Reshaping an antibody against a bacterial DUF2493 domain

An exposed run of aromatic and aliphatic side chains poses a particular problem for a binder. Burying them is favorable, but greasy surfaces can slide against one another, so a defined complex also needs matching shapes and well-placed polar partners. The target here, a bacterial DUF2493 domain-containing protein, presents such a run at the end of its sequence, beside helices that carry polar and charged groups. The binder is an antibody Fv. All structures here are models, and every effect on binding is a prediction drawn from them, not a measurement.

Target sequence: MKVIIAGSRTIADYNIVKNAIKQSGWLDEITIIVSGGARGVDQLALKFAEDYNITTTVFHPDWKKYRKGAGYKRNVEMANYGDRLIAIQRNFSKGTDHMIETMLKMNKKVFLNQFVWF

Starting antibody: VH: QVQLVQSGAEVKKPGASVKVSCKASGYTFTSSPINWVRQATGQGLEWMGGMYINNNITGYAQKFQGRVTMTTNTAISTAYMELSSLRSEDTAVYYCVREDLLIVYYKNYYRLDPWGQGTLVTVSS VL: QSVLTQPPSASGTPGQRVTISCSGSSSISDRVGVSWYQQLPGTAPKLLIYSNNNRPSGVPDRFSGSKSGTSASLAIGGLQSEDEADYYCAALDMSGKPRRVFGGGTRLTVL

Co-folded model of the target and the binder:
């Protein structure tokens, strides 16, 4: 099962990402971790894959082709590739909202942890 | 069953500090943030700040920045709020309250429940 | 200087329907909506309504909530003398670091 792990760029605590993956109940079914390569959750997901010896696929935005919209186009590419999403979101971040909505439009399952930090 | 029980009433002089305790029971203390809200006599509710206990993340309302400290002792499921440099305007009932952010079918549900019983702090000369 | 504005008072007679308004600014999060709290004299606030229109277990169904645009409303049908209390709306203000904000409160008198 190919699982996208995405979330807010402002989350830097590895334990938050580890706990979300475990709480999803999908850890034993993951064969590939899919990441957008951004700061925060995306990078912590790659660290998790390394620590747990899980294969990764990384989708970088194409800034040459899609200036401001490159992140959103990358999210669509990930949603087509991956089977499910684990999302870790701080303060309703827009990039994470887009990733969630894209998966839900494709009828793909989403596990979501949210925080409204001060 | 889920309860927050606060320490008793306090009488303080201007310039002193007060530390109010809030003991939680009936749920996993570290799983939900604790907020502190005060209410002066005959006045409305005023948010002071809160703490994500598991992450040790605090945030204070601008009005209280520099005078308030929020801490916990997780071994006894207890939250604390300390307010320093007390003035007569700080005379109020101080509440702790649990914050819930719930997700059901990708919809957010947000509430403050339960509330502690309140702690009256009187500041007088 | 509250970002949530409530009328300071409301009144009704037993059996009537009463509404209490809560007007917010555009910085109030639509994502989680508005919650409502009842404070009986000398007691702590109690949750009545969360996320605009959800009623927790144990709250009578004569309490209901709604929201349209930046304005929320608490409705109390079949008004009873024990409903005499202060009522507060609450929300998240997302104009900077998230803040928990309360309306100024509405004192409901049952005549």
């Amino acid at each position: 099962m190919k699982v996208i792990i995405a979330g807010s760029r402002t989350i830097a605590d590895y334990n938050i990402v580890k706990n979300a993956i475990k709480q999803s109940g999908w850890l034993d079914e993951i064969t590939i971790i899919v990441s957008g390569g951004a700061r925060g959750v995306d990078q912590l997901a790659l660290k998790f894959a390394e620590d747990y010896n899980i294969t990764t696929t990384v989708f970088h935005p194409d800034w040459k082709k899609y200036r401001k919209g490159a992140g959103y186009k990358r999210n669509v590419e990930m949603a087509n590739y991956g089977d499910r999403l684990i999302a870790i979101q701080r303060n309703f971040s827009k990039g994470t909202d887009h990733m969630i909505e894209t998966m839900l439009k494709m009828n793909k399952k989403v596990f979501l942890n949210q925080f409204v930090w001060f | 069953q889920v309860q927050l029980v606060q320490s008793g009433a306090e009488v303080k002089k201007p310039g002193a500090s007060v530390k109010v305790s809030c003991k939680a029971s009936g749920y996993t203390f570290t799983s939900s943030p604790i907020n502190w809200v005060r209410q002066a006599t005959g006045q409305g509710l005023e948010w002071m700040g809160g703490m994500y206990i598991n992450n040790n993340i605090t945030g204070y309302a601008q009005k209280f920045q520099g005078r308030v400290t929020m801490t916990t002792n997780t071994a006894i499921s207890t939250a604390y709020m300390e307010l320093s440099s007390l003035r007569s305007e700080d005379t109020a009932v101080y509440y702790c309250v649990r914050e819930d952010l719930l997700i059901v079918y990708y919809k957010n549900y947000y509430r403050l429940d339960p509330w502690g019983q309140g702690t009256l702090v009187t500041v007088s000369s | 200087q509250s970002v949530l504005t409530q009328p300071p008072s409301a009144s009704g007679t037993p059996g009537q329907r009463v509404t209490i308004s809560c007007s917010g600014s555009s910085s109030i999060s639509d994502r989680v909506g508005v919650s409502w709290y009842q404070q009986l004299p000398g007691t702590a606030p109690k949750l009545l309504i969360y996320s605009n229109n959800n009623r927790p277990s144990g709250v009578p169904d004569r309490f209901s909530g709604s929201k349209s645009g930046t304005s929320a409303s608490l409705a109390i049908g079949g008004l009873q003398s024990e409903d005499e209390a202060d009522y507060y709306c609450a929300a998240l203000d997302m104009s900077g670091k998230p803040r928990r904000v309360f309306g100024g409160g509405t004192r409901l008198t049952v005549l």

Antibody residues carry H: for the heavy chain or L: for the light chain and are numbered sequentially along each chain. Target residues have no prefix. Each mutant is compared with the parent, the best design up to that point.

In the starting model, H:Y52 in CDR-H2 lies against F115 and W117 and hydrogen-bonds to the backbone of V116. CDR-H3 reaches L112 and Q114, while CDR-L3 covers N91, F92 and V116 through F118. In CDR-L1, L:R31 rests on F92 and forms a salt bridge with D97.

The first mutant combines H:Y52W with L:K97W and is predicted to bind far more weakly. The tyrosine's contacts with F115, V116 and W117 and those of the CDR-L3 lysine with F118 give way to a complex that cannot be placed reliably. Tryptophan offers more aromatic surface, but it needs more room and lacks the tyrosine hydroxyl. Either substitution could be responsible, and neither is kept.

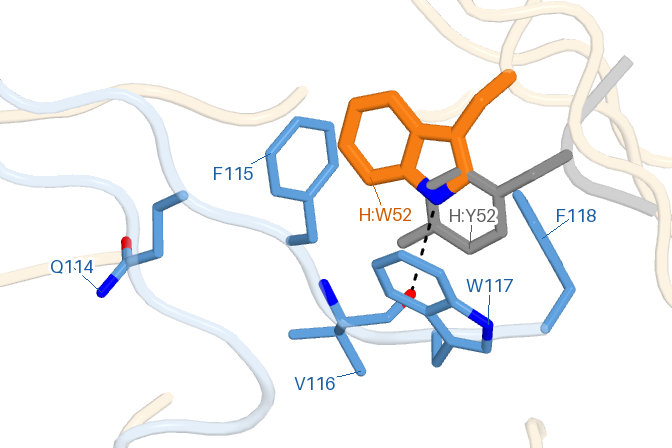
H:Y52W beside Q114 through F118, with the old side chain in gray, the new one in orange and target residues in blue. Throughout, dashed lines are the polar contacts of just the one model drawn; the description keeps to bonds found in a majority of the models.

With H:N55D, the modelled interaction gets stronger. The original CDR-H2 asparagine only grazes I16, whereas the aspartate hydrogen-bonds to N19 and sits against F115. The two side chains are nearly the same size, but a carboxylate is a stronger hydrogen-bond acceptor, which plausibly helps it hold the amide of N19 and settle the loop. This mutant becomes the parent.

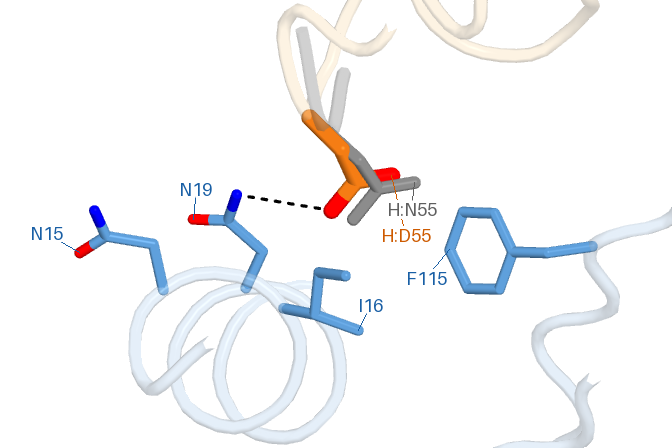
H:N55D near N15, I16, N19 and F115, with the old binder superimposed on the new pose.

Pairing H:T58K with L:M94L leaves predicted binding about the same. In CDR-H2, a glancing contact with W117 becomes an equally faint one with F118. In CDR-L3, leucine retains the methionine's contact with F92 but not with N91. Nearby, H:W47 and H:Y52 trade W117 for F118 while H:I57 does the reverse, so hydrophobic contact seems to be redistributed with no net gain. The parent stays.

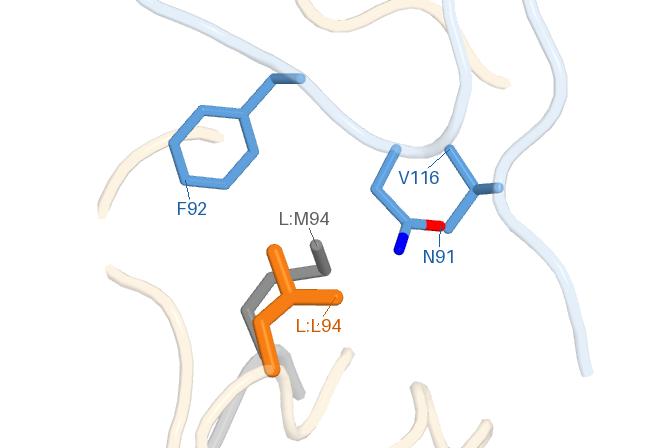
L:M94L with N91, F92 and V116.

H:L102T together with L:G96D also makes no appreciable difference to the modelled interaction. These positions lie in CDR-H3 and CDR-L3, yet neither touches the target consistently before or after, so the new polar groups have no evident partner there. H:Y106 gains contact with L104 and L:P98 loses V116. The pair is not adopted.

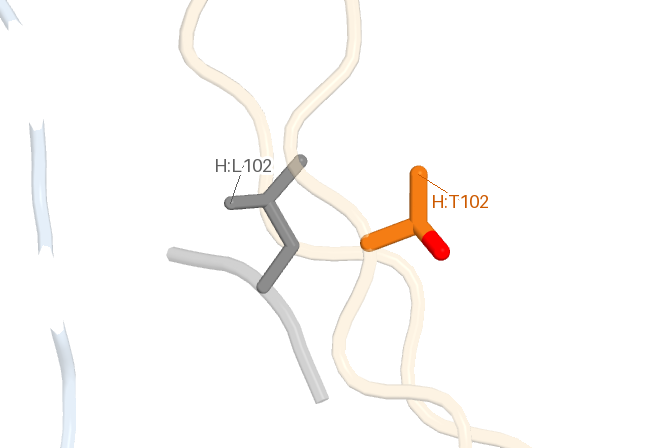
H:L102T, with the old binder superimposed on the new pose and no target residue near enough to be drawn.

The mutant carrying H:Y52M and H:G59Y is predicted to bind much more weakly. No dependable binding pose emerges. Methionine is hydrophobic, but it supplies neither a flat ring for F115 and W117 nor a hydroxyl for the V116 backbone. Meanwhile, a bulky ring replaces a glycine that just brushes W117. Lost anchoring and crowding are both possible causes, and both substitutions are dropped.

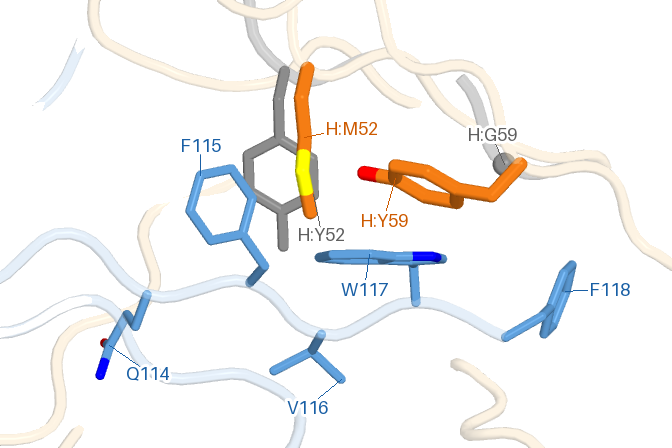
H:Y52M and H:G59Y alongside Q114 through F118.

H:S31R, in CDR-H1, leaves the modelled interaction essentially unchanged. Neither the serine nor the much longer arginine makes a lasting contact with the target, although H:Y110 picks up a hydrogen bond to Q114. Extra reach appears to achieve little when the side chain does not settle on a partner. The parent is retained.

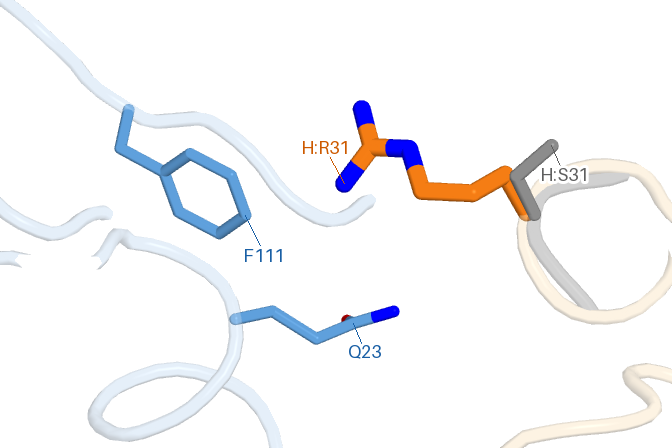
H:S31R in the vicinity of Q23 and F111.

Predicted binding holds level with H:M51L plus L:R100I. The heavy-chain position skims W117 with either side chain. In CDR-L3, isoleucine lies against W117 as the arginine does in this parent, suggesting that a positive charge is not required there. H:Y52 gains F118 and H:E99 hydrogen-bonds to W117, but H:I57 leaves F115, and L:L92 and L:M94 leave F92. These shifts may cancel, and the mutant is set aside.

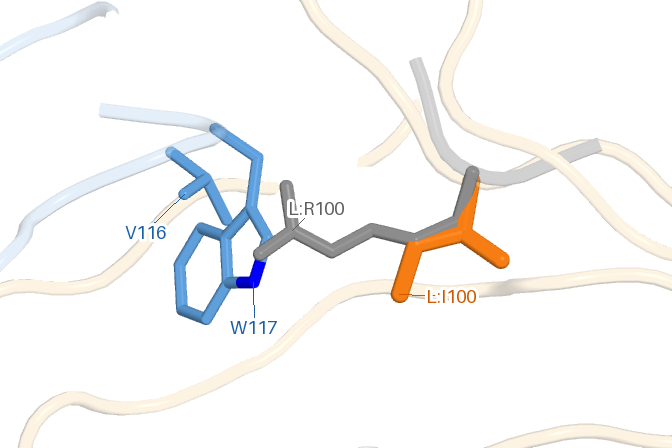
L:R100I next to V116 and W117.

When H:Y52N is combined with L:R31T, the modelled interaction gets far weaker. The antibody no longer has a well-defined placement. Asparagine can form hydrogen bonds but cannot cover F115 and W117 as a ring does, and threonine has neither the charge to pair with D97 nor the arginine's length to lie along F92. Separate parts of the interface are disturbed at once, so the loss cannot be apportioned. The parent stands.

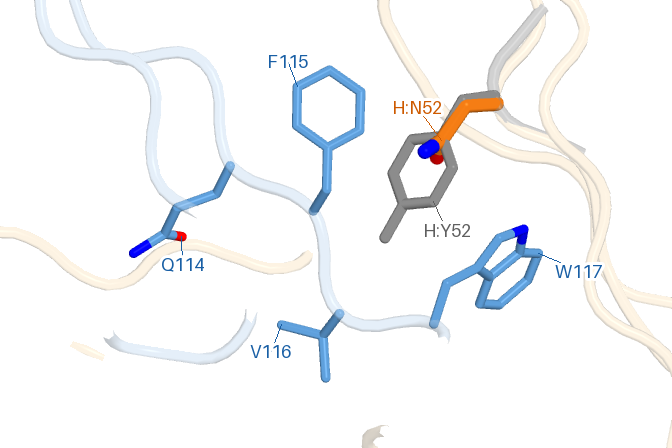
H:Y52N with Q114 through W117, the mutant superimposed on the earlier design's pose.

H:Y52L with H:G59A is predicted to bind more weakly. Leucine still meets W117 but gives up F115 and the hydrogen bond to the V116 backbone, while alanine makes firmer contact with W117 than glycine does. Elsewhere, H:W47 loses W117, L:L92 loses F92, and the H:N54 backbone loses its hydrogen bond to N19. An aliphatic side chain seems to do only part of the tyrosine's job, and the pair is discarded.

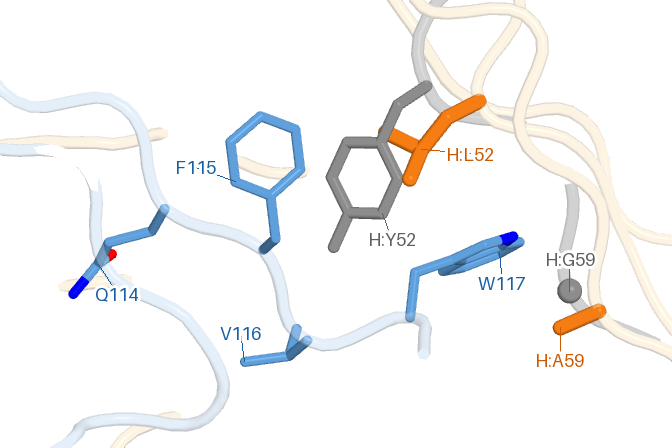
H:Y52L and H:G59A beside Q114 through W117.

Combining H:Y52L with L:R31M makes the modelled interaction much weaker. This time there is no trustworthy pose in which to trace contacts. Methionine could in principle rest on F92, but it cannot form the salt bridge to D97. Since the same leucine does less harm alongside H:G59A, losing that charge may add to the damage, though the alanine may also have cushioned the previous mutant. Neither change is carried forward.

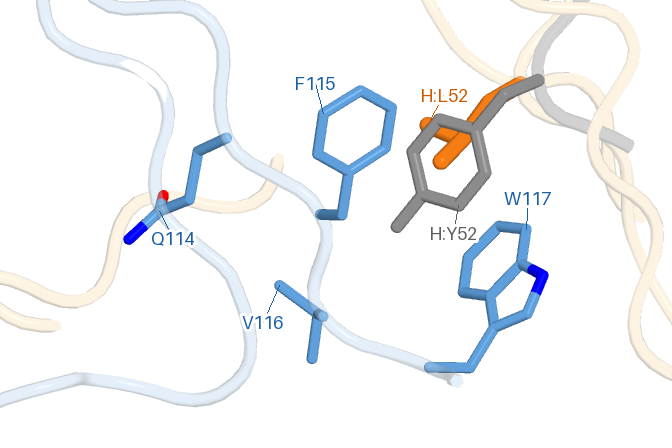
H:Y52L with Q114, F115, V116 and W117.

H:S31R paired with H:N108L is predicted to bind more tightly. Neither position has a persistent target contact in the parent. Now the arginine lies against Q23 and F111 and hydrogen-bonds to N113 and the L112 backbone, and the CDR-H3 leucine meets I100. The H:T30 backbone and H:N54 also engage Q23, and H:L101 reaches L112, although the H:N54 bond to N19 and the H:I57 contact with F115 disappear.

Because H:S31R alone is neutral in the same parent, the leucine appears to matter, perhaps by seating CDR-H3 on hydrophobic surface so that the arginine can engage. Whether it would suffice alone is untested. The double mutant becomes the parent.

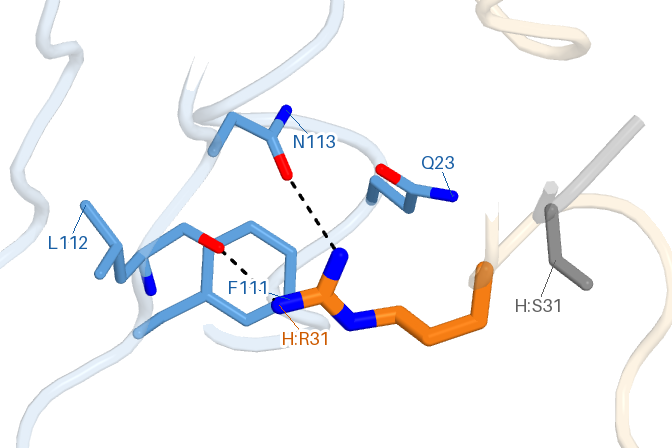
H:S31R with Q23, F111, L112 and N113.

The modelled interaction weakens with H:G59W and H:L108T. Tryptophan contacts W117 and F118, where glycine hardly reaches W117, and H:D55 and H:I57 add contacts nearby. However, the smaller, more polar threonine leaves I100 and only brushes F92 and Q114. H:R31 loses F111 and the L112 backbone, and H:T30 loses Q23. This fits a supporting role for the leucine, though the tryptophan could also be displacing the antibody. The parent is kept.

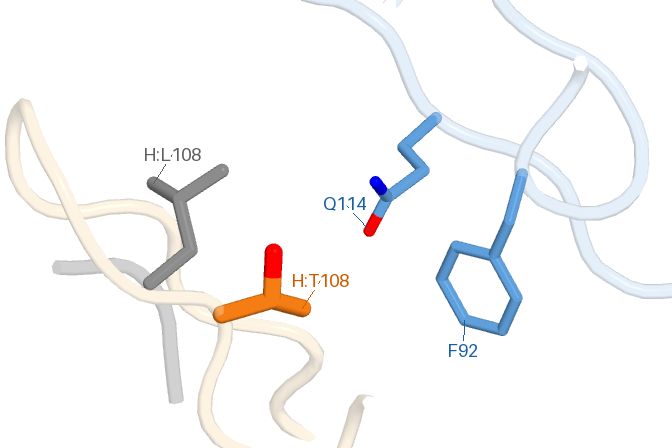
H:L108T near F92 and Q114, with the old binder superimposed on the new pose.

H:D55N with H:Y110F is predicted to bind far more weakly. The restored asparagine loses N19 and F115 and merely grazes D13 and I16. Position H:110 in CDR-H3 has no stable contact with either ring. The whole pose shifts, with new contacts around W117 and F118, while H:T30 loses Q23 and H:R31 loses F111 and the L112 backbone. The result agrees with the earlier benefit of aspartate, but removing the tyrosine hydroxyl may contribute. Both substitutions are rejected.

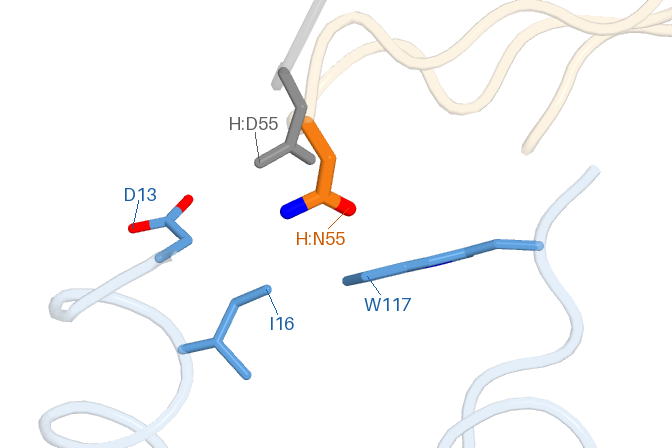
H:D55N with D13, I16 and W117, the old binder superimposed on the new pose.

L:R100F on its own leaves predicted binding roughly where it was. Phenylalanine settles against W117, which the arginine scarcely reaches in this parent. Hydrogen bonds appear from H:N35 to W117, H:Y52 to the W117 backbone and H:R31 to Q23, but L:L92 loses F92 and L:P98 loses V116. The gains may be offset by looser CDR-L3 contact, and the parent is unchanged.

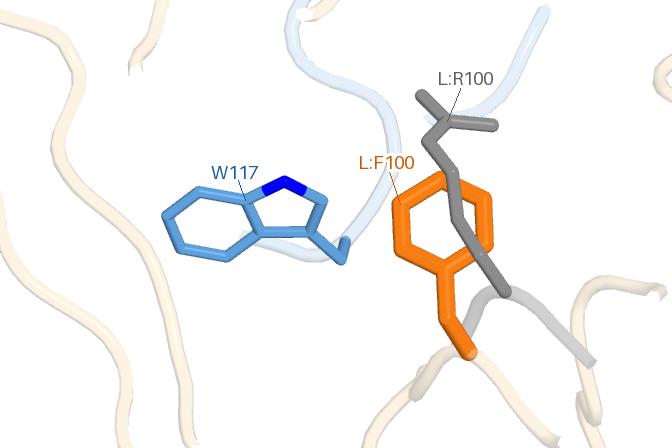
L:R100F beside W117.

H:L101E makes the modelled interaction weaker. The CDR-H3 leucine rests against L112, whereas glutamate abandons it and only skims Q114. A carboxylate is costly to strip of water beside a hydrocarbon, which probably explains the retreat. H:T30 again loses Q23, and H:R31 loses F111 and the L112 backbone. New contacts from H:Y52 to F118 and H:E99 to W117 evidently do not compensate, so the leucine stays.

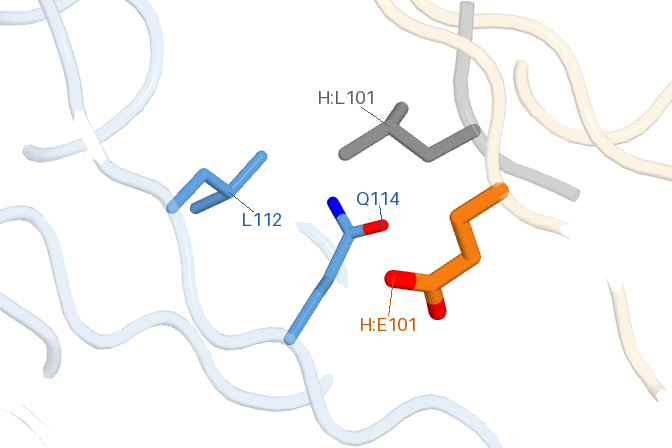
H:L101E with L112 and Q114.

With L:R31K and L:R100F together, the antibody is predicted to bind more tightly. Lysine preserves both the F92 contact and the D97 salt bridge, and phenylalanine again closes on W117. H:N35 hydrogen-bonds to W117, H:Y52 gains the W117 backbone and F118, and L:P98 loses V116. Since L:R100F alone is neutral, the lysine appears to contribute, although its own contacts do not explain how. One clue is that L:L92 keeps F92 this time. Both substitutions are adopted.

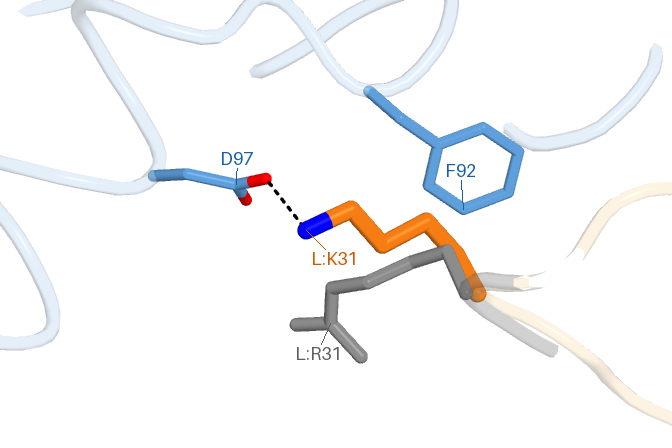
L:R31K with F92 and D97.

This mutant is the best design overall. It carries H:S31R, H:N55D, H:N108L, L:R31K and L:R100F, and is predicted to bind far more tightly than the starting antibody, in a confidently modelled pose.

Final antibody: VH: QVQLVQSGAEVKKPGASVKVSCKASGYTFTRSPINWVRQATGQGLEWMGGMYINDNITGYAQKFQGRVTMTTNTAISTAYMELSSLRSEDTAVYYCVREDLLIVYYKLYYRLDPWGQGTLVTVSS VL: QSVLTQPPSASGTPGQRVTISCSGSSSISDKVGVSWYQQLPGTAPKLLIYSNNNRPSGVPDRFSGSKSGTSASLAIGGLQSEDEADYYCAALDMSGKPRFVFGGGTRLTVL

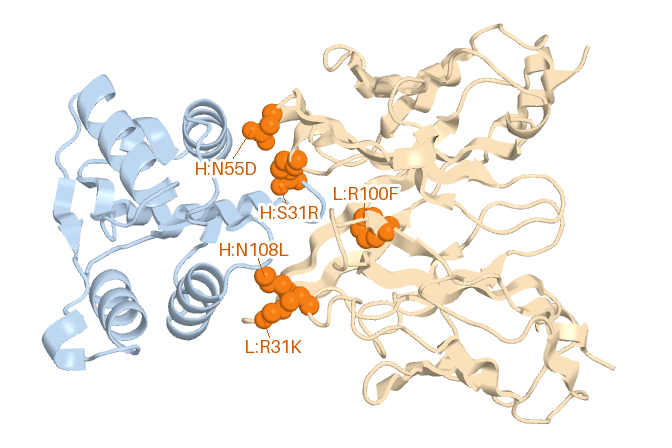
The final complex, with the target in pale blue, the antibody in pale orange and side chains that differ from the start as orange spheres.

For this target, the predictions favor aromatic cover for F115, W117 and F118, combined with hydrogen bonds to the neighboring backbone. H:Y52 supplies both, with H:W47 and L:F100 also flanking W117. Every mutant lacking that tyrosine is predicted to bind more weakly, though each carries a second substitution. The models also favor leucines at H:101 and H:108, both against L112 in the final complex, and hydrophobic light-chain contacts around F92.

Around that core, the predictions favor aspartate at H:55 for N19 and a long, positive side chain at L:31 for D97 and F92. Arginine at H:31, which ends up against Q23, is favored in company with H:L108. They argue against replacing H:Y52, putting a negative charge at H:101 or neutralizing H:55 or L:31, and they show little return from changing residues that remain out of contact with the target.